The residue to watch on this target is a serine at the start of a helix. The target is acyl carrier protein from Bacteroides, and in this family a serine at such a helix start typically carries the arm that holds the growing acyl chain. Our binder is a nanobody, and both chains are numbered sequentially as shown.

Target sequence: MKEEKLLKLFGEIFTEVPTNEIVLDAEFKEWEQYSSLTMMILIDKISTEFDVKLKILPLVKAETIGDILELIKG

Starting nanobody: QVQLVESGGGLVQPGGSLRLSCVDSRSISSYLFMNWYRQAPGKERELVAALTYNGDTDYADSVKGRFTISRDNAKNTVYLQMRDLKPEDTAVYYCNLGKGDDPFGGPWGQGTQVTVSS

Co-folded model of the target and the binder:
Amino acid sequence: MKEEKLLKLFGEIFTEVPTNEIVLDAEFKEWEQYSSLTMMILIDKISTEFDVKLKILPLVKAETIGDILELIKG
Amino acid sequence: QVQLVESGGGLVQPGGSLRLSCVDSRSISSYLFMNWYRQAPGKERELVAALTYNGDTDYADSVKGRFTISRDNAKNTVYLQMRDLKPEDTAVYYCNLGKGDDPFGGPWGQGTQVTVSS
């Protein structure tokens, strides 16, 4: 549930990334679309769709979509 | 000129306070992330305080309760208020305002030195 929802959200934000590359092991910070804007959009959308206030500093250390999922689970 | 300018550092005794400033000659209201990093000798640069455009903040555990990040858009300034300073806070402090390609990384300026010594 949360995994599928998060993967869908990444696909909506990172529109130039092929769907088959949007997986938990994806290193999203290596994507060309990774930026301050896409990260702020991601934080905002996670807050609203998962009802979770994501802490900012752990995002620095996150490398994969799976790392983001773990921050959501708490 | 176009670069961010950090200031407010200095030599202070343990328990003291300093307020660091980060000024951009342009407007800071368009920045999405506003960050303070520090780098002590022989250590990696670490993020100690972050502020987003909508007011959310976060702090490293080592400074939580002692440091406060804030901004004044009218003055184009981001602040780091440091209280109850300890010798382990000794470092060069850098601001980084994320608008471009990386919300949490360089390029880095010269920074401002904070030295906490009895």
């Amino acid at each position: 549930m949360k995994e599928e929802k998060l993967l869908k959200l990444f696909g909506e934000i990172f529109t130039e990334v092929p769907t088959n590359e949007i997986v938990l092991d994806a290193e999203f910070k290596e994507w060309e679309q990774y930026s301050s804007l896409t990260m702020m959009i991601l934080i905002d959308k996670i807050s609203t769709e998962f009802d979770v206030k994501l802490k900012i500093l752990p995002l620095v250390k996150a490398e994969t979509i799976g790392d983001i999922l773990e921050l959501i689970k708490g | 000129q176009v670069q961010l300018v950090e200031s407010g550092g200095g030599l202070v005794q343990p328990g003291g306070s300093l307020r660091l400033s980060c000024v951009d000659s342009r407007s800071i209201s368009s920045y999405l992330f506003m960050n303070w990093y520090r780098q002590a000798p022989g250590k990696e640069r670490e993020l100690v305080a972050a502020l987003t455009y909508n007011g959310d903040t976060d702090y490293a555990d080592s400074v939580k309760g002692r440091f406060t990040i804030s901004r004044d858009n009218a003055k184009n300034t981001v602040y780091l208020q440091m209280r109850d300073l300890k010798p382990e806070d000794t470092a060069v402090y850098y601001c980084n305002l994320g608008k471009g390609d990386d919300p949490f990384g360089g390029p880095w300026g010269q920074g401002t030195q904070v030295t906490v010594s009895s």

That serine is the target's Ser36. In the starting model, the nanobody's CDR3 lies over it: Gly100 bonds to it backbone to backbone, and Pro103 packs against it, Tyr34 and Met39. CDR1 brings Leu32 and Phe33 to the same helix. CDR2 covers the target's Ile56 and Leu57, with Asp56 in a salt bridge to Lys53. Every effect I describe comes from comparing how a structure prediction model rates the interfaces, so poses and outcomes alike are computed, not measured.

## Design 1: Asp101 and Asp102

We begin in CDR3 with two substitutions, Asp101 to Phe and Asp102 to Ser. The design ranks far worse than the reference, which is still the starting nanobody. Both aspartates only graze the target, near Tyr34 and Ser36, and the variant has no pose we can trust. One inference is that a large aromatic ring fits poorly in this tight stretch, but the pair can't be separated.

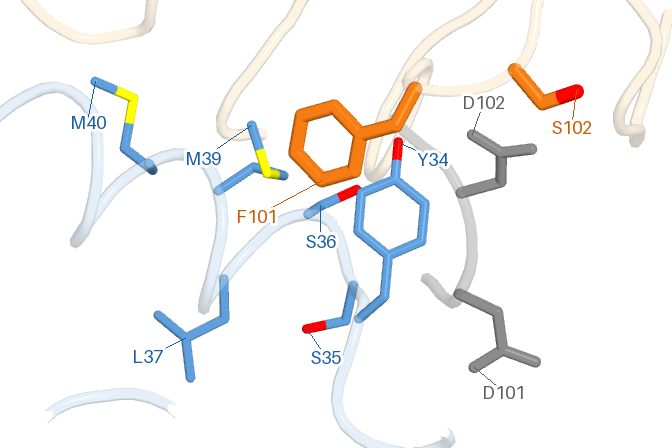
Asp101 to Phe and Asp102 to Ser, laid onto the earlier pose, with the old side chains in gray, the new ones in orange and target residues including Tyr34, Ser35 and Ser36 in blue. Only one of the repeated predictions is pictured each time, with dashes for its possible hydrogen bonds; a bond that most other predictions lack is treated as absent in the text.

## Design 2: Gly100 to Val

Next comes a single substitution in CDR3, Gly100 to Val. It is predicted to be strongly deleterious, so the reference stays. Gly100 holds the target's Ser36 through backbone hydrogen bonds, and the model offers no reliable replacement for them. Perhaps the added side chain crowds a spot where glycine has none.

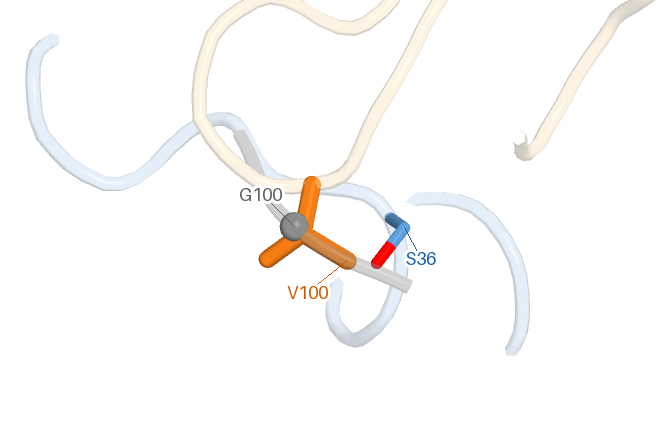
Gly100 to Val beside the target's Ser36.

## Design 3: Gly98 to Tyr

Two positions earlier in CDR3, Gly98 becomes Tyr. This is predicted to be severely damaging, and the reference is unchanged. Gly98 makes only slight contact with the target's Ser36, so little is lost directly. The likelier problem is bulk, though with the variant's pose uncertain, that remains a guess.

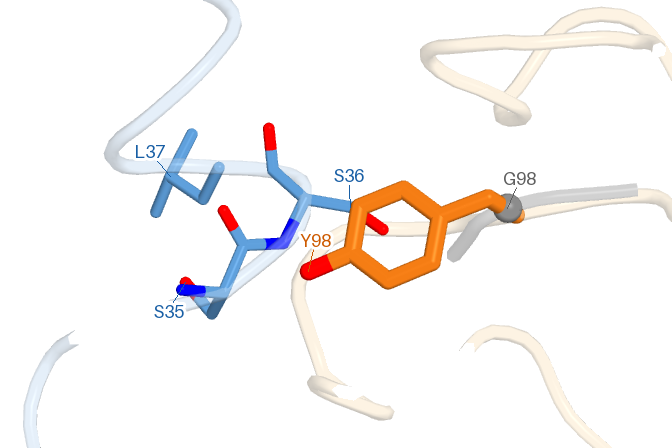
Gly98 to Tyr, laid onto the earlier pose, near the target's Ser35, Ser36 and Leu37.

## Design 4: Phe33, Tyr59 and Lys99

Here are three substitutions together: Phe33 to His in CDR1, Tyr59 to Leu in CDR2 and Lys99 to Leu in CDR3. The trio is expected to reduce affinity greatly, and we keep the reference. Phe33 is the one with real contacts, against the target's Ser36, Met39, Met40 and Ile43; the other two merely skim the surface. Histidine is more polar than phenylalanine and may suit those methionines less, but no single change can be blamed.

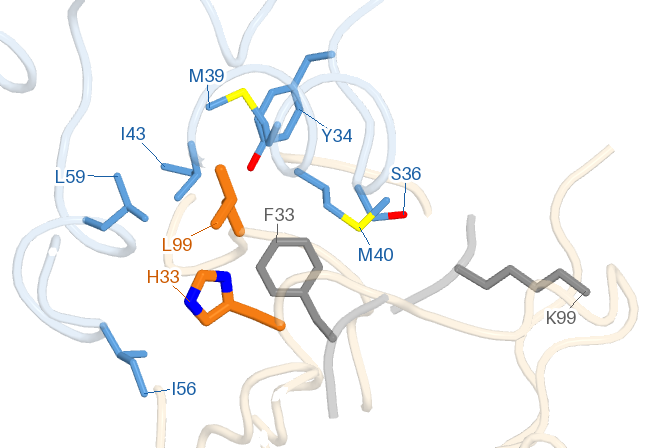
Phe33 to His and Lys99 to Leu, with target residues including Ser36, Met39, Met40 and Ile43.

## Design 5: Gly98, Lys99 and Pro103

Now CDR3 takes three substitutions: Gly98 to Leu, Lys99 to Arg and Pro103 to Arg. This design ranks better and becomes the reference. Leu98 and Arg99 touch the target's Ser36 as lightly as their predecessors did. The visible change is at 103, where the arginine side chain hydrogen-bonds to the backbone of the target's Lys29, Trp31 and Tyr34 and still packs on Tyr34. Arginine's long polar side chain can make bonds that proline's cannot, a plausible reason for the gain, though credit belongs to the trio.

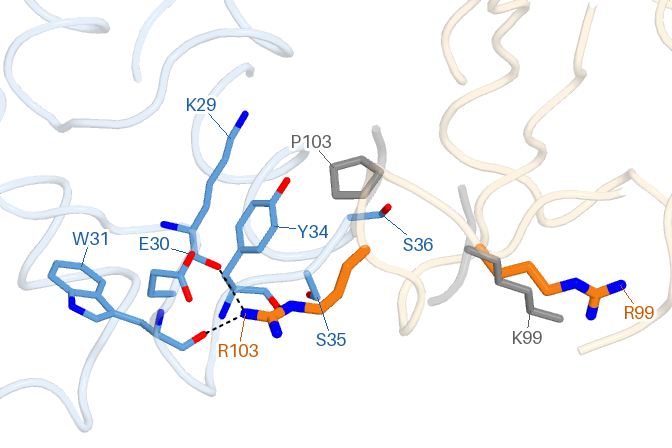
Pro103 to Arg and Lys99 to Arg, with the old binder laid onto the new pose, near the target's Lys29, Trp31, Tyr34 and Ser36.

## Design 6: Asp56 and Arg103

This pair combines Asp56 to Asn in CDR2 with Arg103 to Val in CDR3. It ranks far worse, and the reference holds. Asp56 had a salt bridge with the target's Lys53, and Arg103 had its hydrogen bonds to the target's backbone. Asparagine carries no charge and valine's side chain cannot hydrogen-bond, so both anchors are probably weakened. How much each matters, the pair doesn't say.

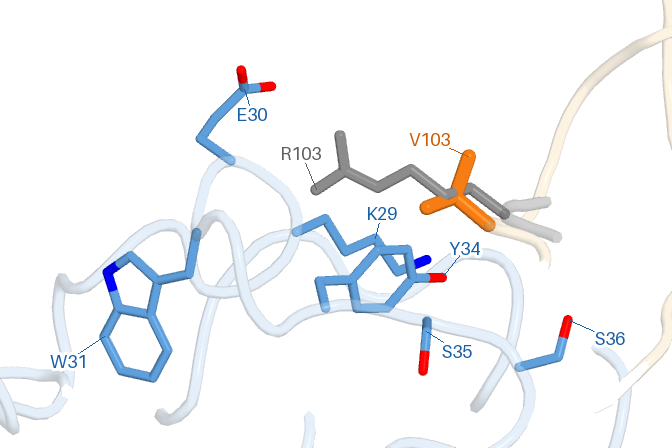
Arg103 to Val near the target's Lys29, Trp31, Tyr34 and Ser36.

## Design 7: Asp58, Tyr59 and Gly100

Three substitutions again: Asp58 to Ile and Tyr59 to Ser in CDR2, with Gly100 to Arg in CDR3. Together they are predicted to be highly deleterious, and nothing carries forward. Asp58's side chain hydrogen-bonds to the backbone of the target's Ile56 and Leu57, which isoleucine cannot do. Gly100 also gives way to something much larger. Either could contribute; the new pose is too uncertain to tell.

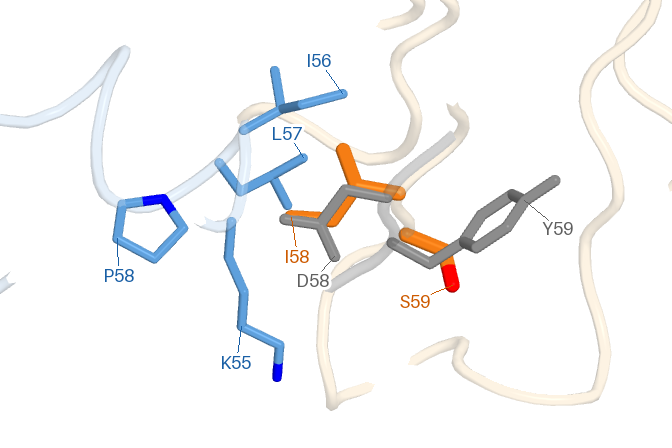
Asp58 to Ile and Tyr59 to Ser, laid onto the earlier pose, near the target's Lys55, Ile56, Leu57 and Pro58.

## Design 8: Tyr53 to Ile

In CDR2, Tyr53 becomes Ile, alone. The substitution is predicted to be beneficial, and this design is the new reference. That may surprise you, because Tyr53 packs on the target's Met40 and hydrogen-bonds to Asp44, whereas Ile53 only brushes Met40. Meanwhile the binder's Phe33 and Thr52 both pick up packing on Met40. Perhaps the smaller side chain leaves them room, although the contacts explain this only in part.

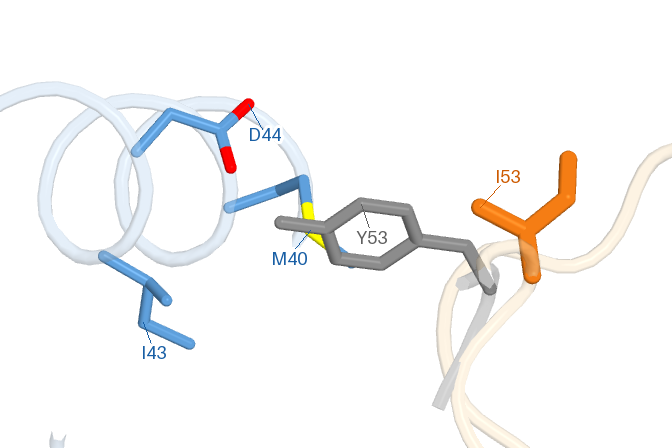
Tyr53 to Ile near the target's Met40, Ile43 and Asp44.

## Design 9: Asp58 and Phe104

Asp58 to Trp in CDR2 is paired with Phe104 to Val in CDR3. The design ranks far worse, so the reference remains. The whole binder settles into a different pose: Trp58 now sits on the target's Leu37 and Ile41, and Val104 on Ile43, Ser47 and Ile56. Lost are Asp58's bonds to the target's backbone and Phe104's packing on Met39 and Val60. Valine is smaller than phenylalanine and may fill that last site poorly, but the two effects are entangled.

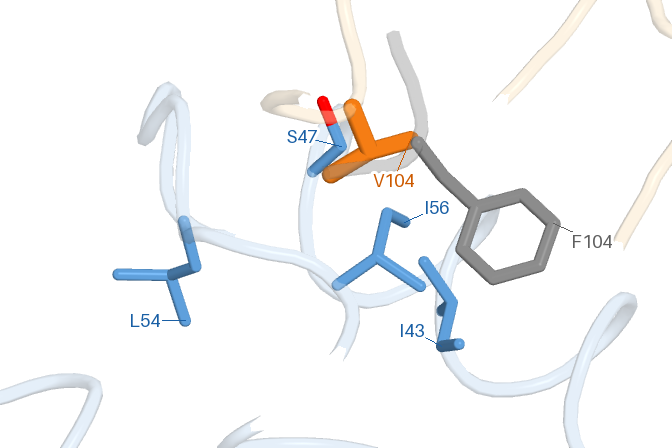
Phe104 to Val, with the old binder laid onto the new pose, near the target's Ile43, Ser47, Leu54 and Ile56.

## Design 10: Gly100 to Val

We return to Gly100 to Val, now on the current reference. This time it is predicted to be neutral, and the reference stays. Val100 keeps its backbone bonds to the target's Ser35 and Leu37 and loses the one to Ser36, while the backbone of Arg99 gains a bond to Ser36. That exchange may be why the same substitution is tolerated here and not on the starting design.

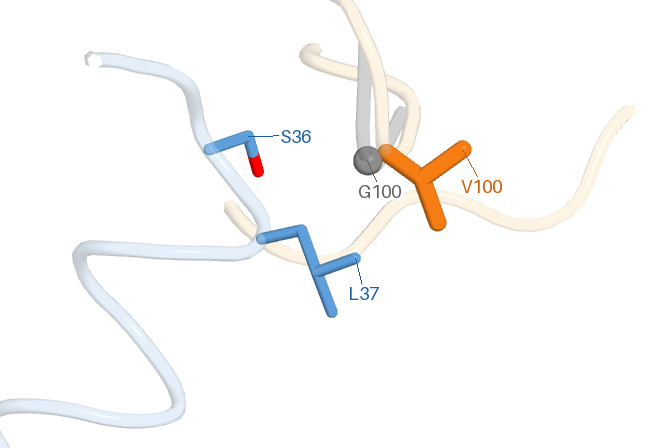
Gly100 to Val in the later design, near the target's Ser36 and Leu37.

## Design 11: Arg103 to Asn

At CDR3 position 103, Arg becomes Asn, with nothing else changed. It ranks worse, and the reference holds. Asn103 still packs on the target's Tyr34, but the side-chain hydrogen bonds to the backbone of Trp31, Glu32 and Tyr34 are gone. Asparagine is polar too, so its shorter reach is the likely shortfall.

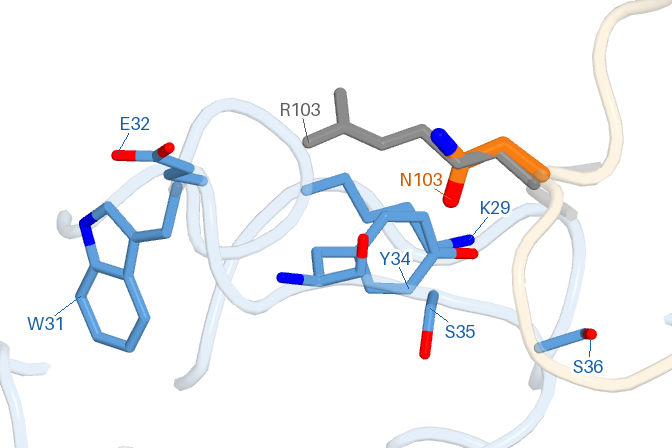
Arg103 to Asn near the target's Trp31, Glu32 and Tyr34.

## Design 12: Asp101 and Phe104

Two CDR3 substitutions, Asp101 to Glu and Phe104 to Trp, come together. The pair is predicted to be neutral, so we don't adopt it. Glu101 touches the target's Ser35 as faintly as Asp101 did. Trp104 keeps Met39 and Val60 and adds Lys29, Tyr34 and Leu59. More contact brings no predicted gain, and the contacts don't tell us why.

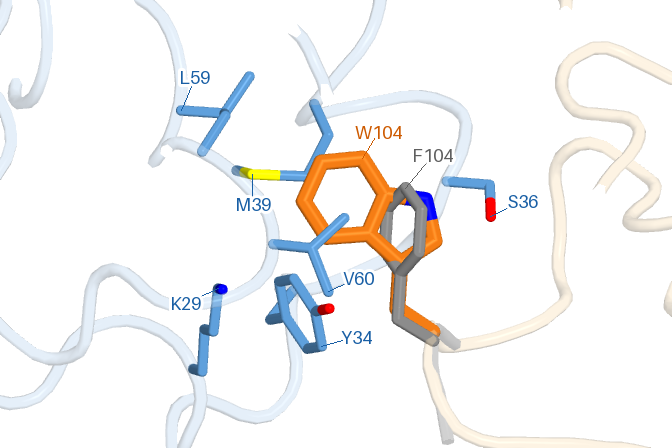
Phe104 to Trp near the target's Lys29, Tyr34, Met39, Leu59 and Val60.

## Design 13: Gly100 and Phe104

Gly100 to Pro is combined with Phe104 to Trp, both in CDR3. The pair is tolerated, about level with the reference, which stays. Pro100 retains its backbone bonds to the target's Ser35, Ser36 and Leu37. Trp104 packs on Tyr34 and Val60 but gives up Met39, a trade that seems to balance out.

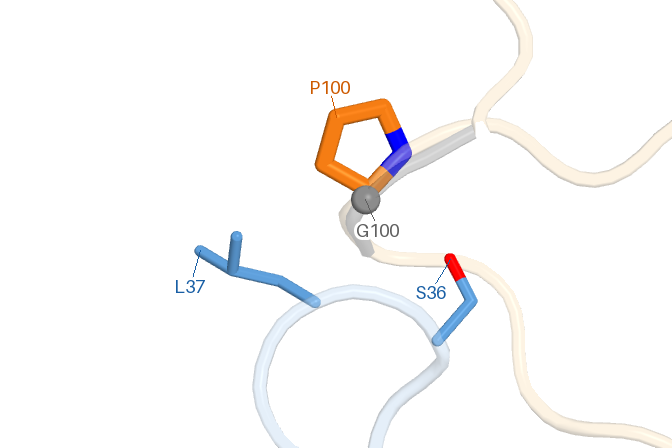
Gly100 to Pro near the target's Ser36 and Leu37.

## Design 14: Asn54, Tyr59 and Gly100

This trio is Asn54 to Phe and Tyr59 to Leu in CDR2, with Gly100 to Leu in CDR3. It is expected to reduce affinity sharply, and the reference is kept. Phe54 gains packing on the target's Met40 and Leu100 on Leu37, yet Asp56 loses its salt bridge with Lys53. Losing that charge pairing may matter, but it hardly accounts for so large a drop.

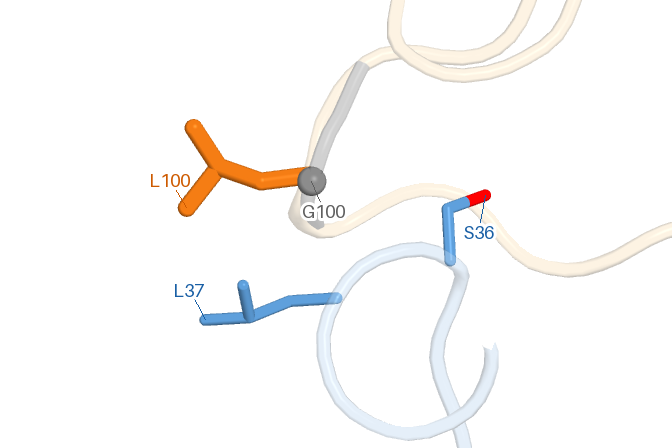
Gly100 to Leu near the target's Ser36 and Leu37.

## Design 15: Arg99 and Arg103

Both CDR3 arginines change: Arg99 to His and Arg103 to Lys. The design ranks worse, so neither is carried forward. His99 grazes the target's Ser36 just as Arg99 did. Lys103 still packs on Tyr34 but loses the hydrogen bonds to the target's backbone. Positive charge alone, it seems, does not replace arginine there, though His99 may share the blame.

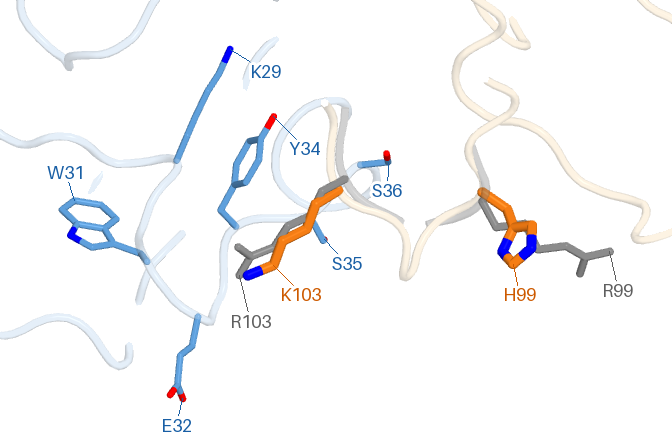
Arg103 to Lys and Arg99 to His near the target's Trp31, Glu32, Tyr34 and Ser36.

## Design 16: Asn54 to Met

In CDR2, Asn54 becomes Met on its own. The substitution is predicted to be neutral, and the reference stays. Asn54 only skirts the target's Met40 and Asp44, and Met54 holds no lasting contact at all. With so little at stake, little change is unsurprising.

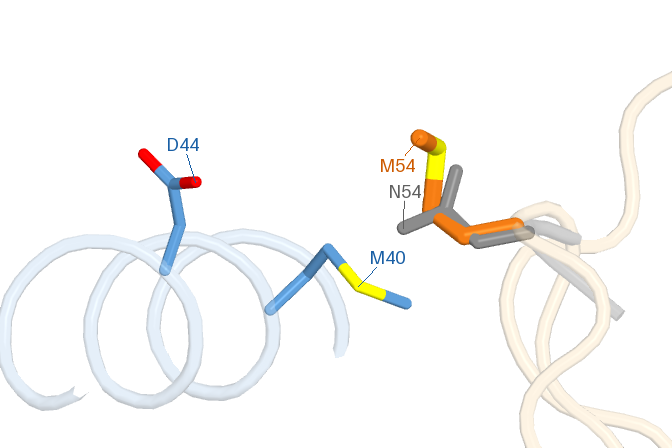
Asn54 to Met near the target's Met40 and Asp44.

## Design 17: Gly100 and Asp101

Gly100 to Pro now joins Asp101 to Glu in CDR3. The pair is predicted to be advantageous and becomes the reference. Pro100 keeps backbone bonds to the target's Ser35, Ser36 and Leu37, Leu98 now packs on Ser36, and Arg103 regains its bond to the backbone of Lys29. Glu101 preserves the negative charge and still scarcely meets Ser35. Each substitution was neutral when paired with Trp104, so the gain can't be assigned to either.

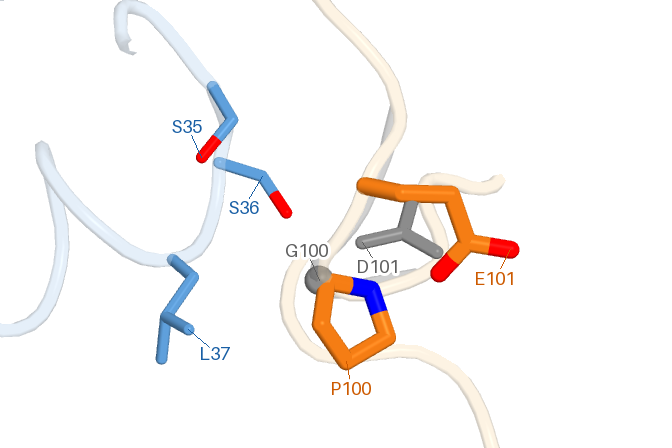
Gly100 to Pro and Asp101 to Glu near the target's Ser35, Ser36 and Leu37.

## Design 18: Phe33 and Ala50

Phe33 to Tyr in CDR1 is paired with Ala50 to Arg in CDR2. The design ranks far worse, and the reference stands. Phe33 packs on the target's Ser36, Met40, Ile43 and Ile56, and Ala50 on Ile56. A large charged arginine probably suits that greasy neighborhood badly, but the pair leaves Tyr33's share unknown.

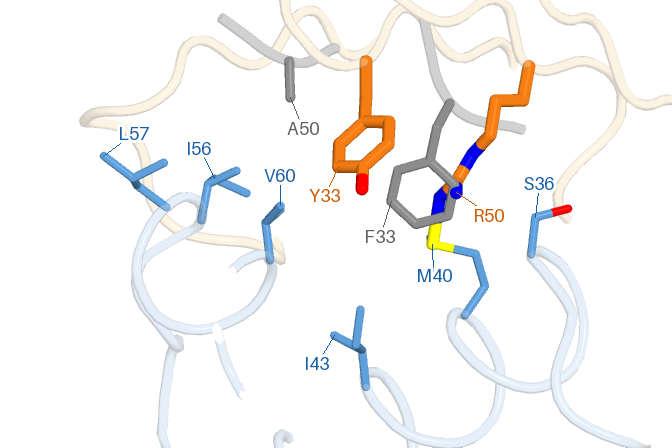
Phe33 to Tyr and Ala50 to Arg near the target's Met40, Ile43 and Ile56.

## What this target asks for

The best design overall is therefore the one from design 17, and it ranks far better than the starting nanobody. It carries Ile53, Leu98, Arg99, Pro100, Glu101 and Arg103.

Final nanobody: QVQLVESGGGLVQPGGSLRLSCVDSRSISSYLFMNWYRQAPGKERELVAALTINGDTDYADSVKGRFTISRDNAKNTVYLQMRDLKPEDTAVYYCNLLRPEDRFGGPWGQGTQVTVSS

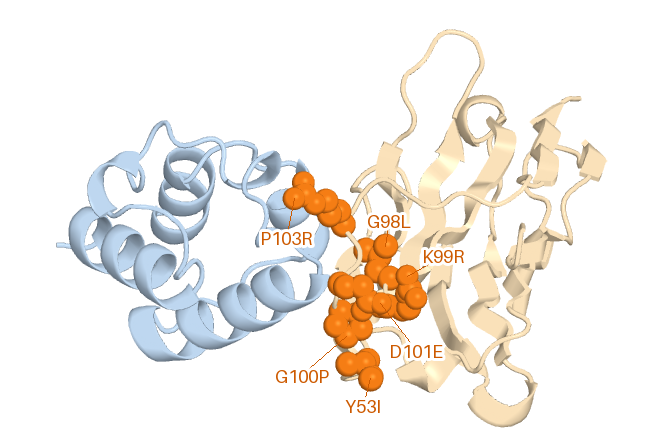
The whole final complex, with the target in pale blue, the binder in pale orange and the side chains that differ from the start as orange spheres.

So what do the predictions favor? At 103, a long side chain that hydrogen-bonds to the target's backbone around Trp31 and Tyr34: arginine, since asparagine alone falls short, and lysine and valine do so in company. At 104, a large aromatic to cover Val60; phenylalanine and tryptophan both serve, while valine appears only in a failing pair.

Across the target's Met40, Ile43 and Ile56, keep Phe33 nonpolar and Ala50 small, though their replacements were never tested alone. Keep Asp56 for Lys53, and Asp58 for the backbone of Ile56 and Leu57, with the same caution. Isoleucine at 53 is the clearest single gain, and 54 is forgiving of methionine.

Near Ser36, the backbone of CDR3 does much of the work. Proline at 100 sits well in the final design, while valine's effect depends on its surroundings. Avoid tyrosine at 98 in the starting context, and be wary of phenylalanine at 101. Above all, extra contact is no guarantee of a better prediction.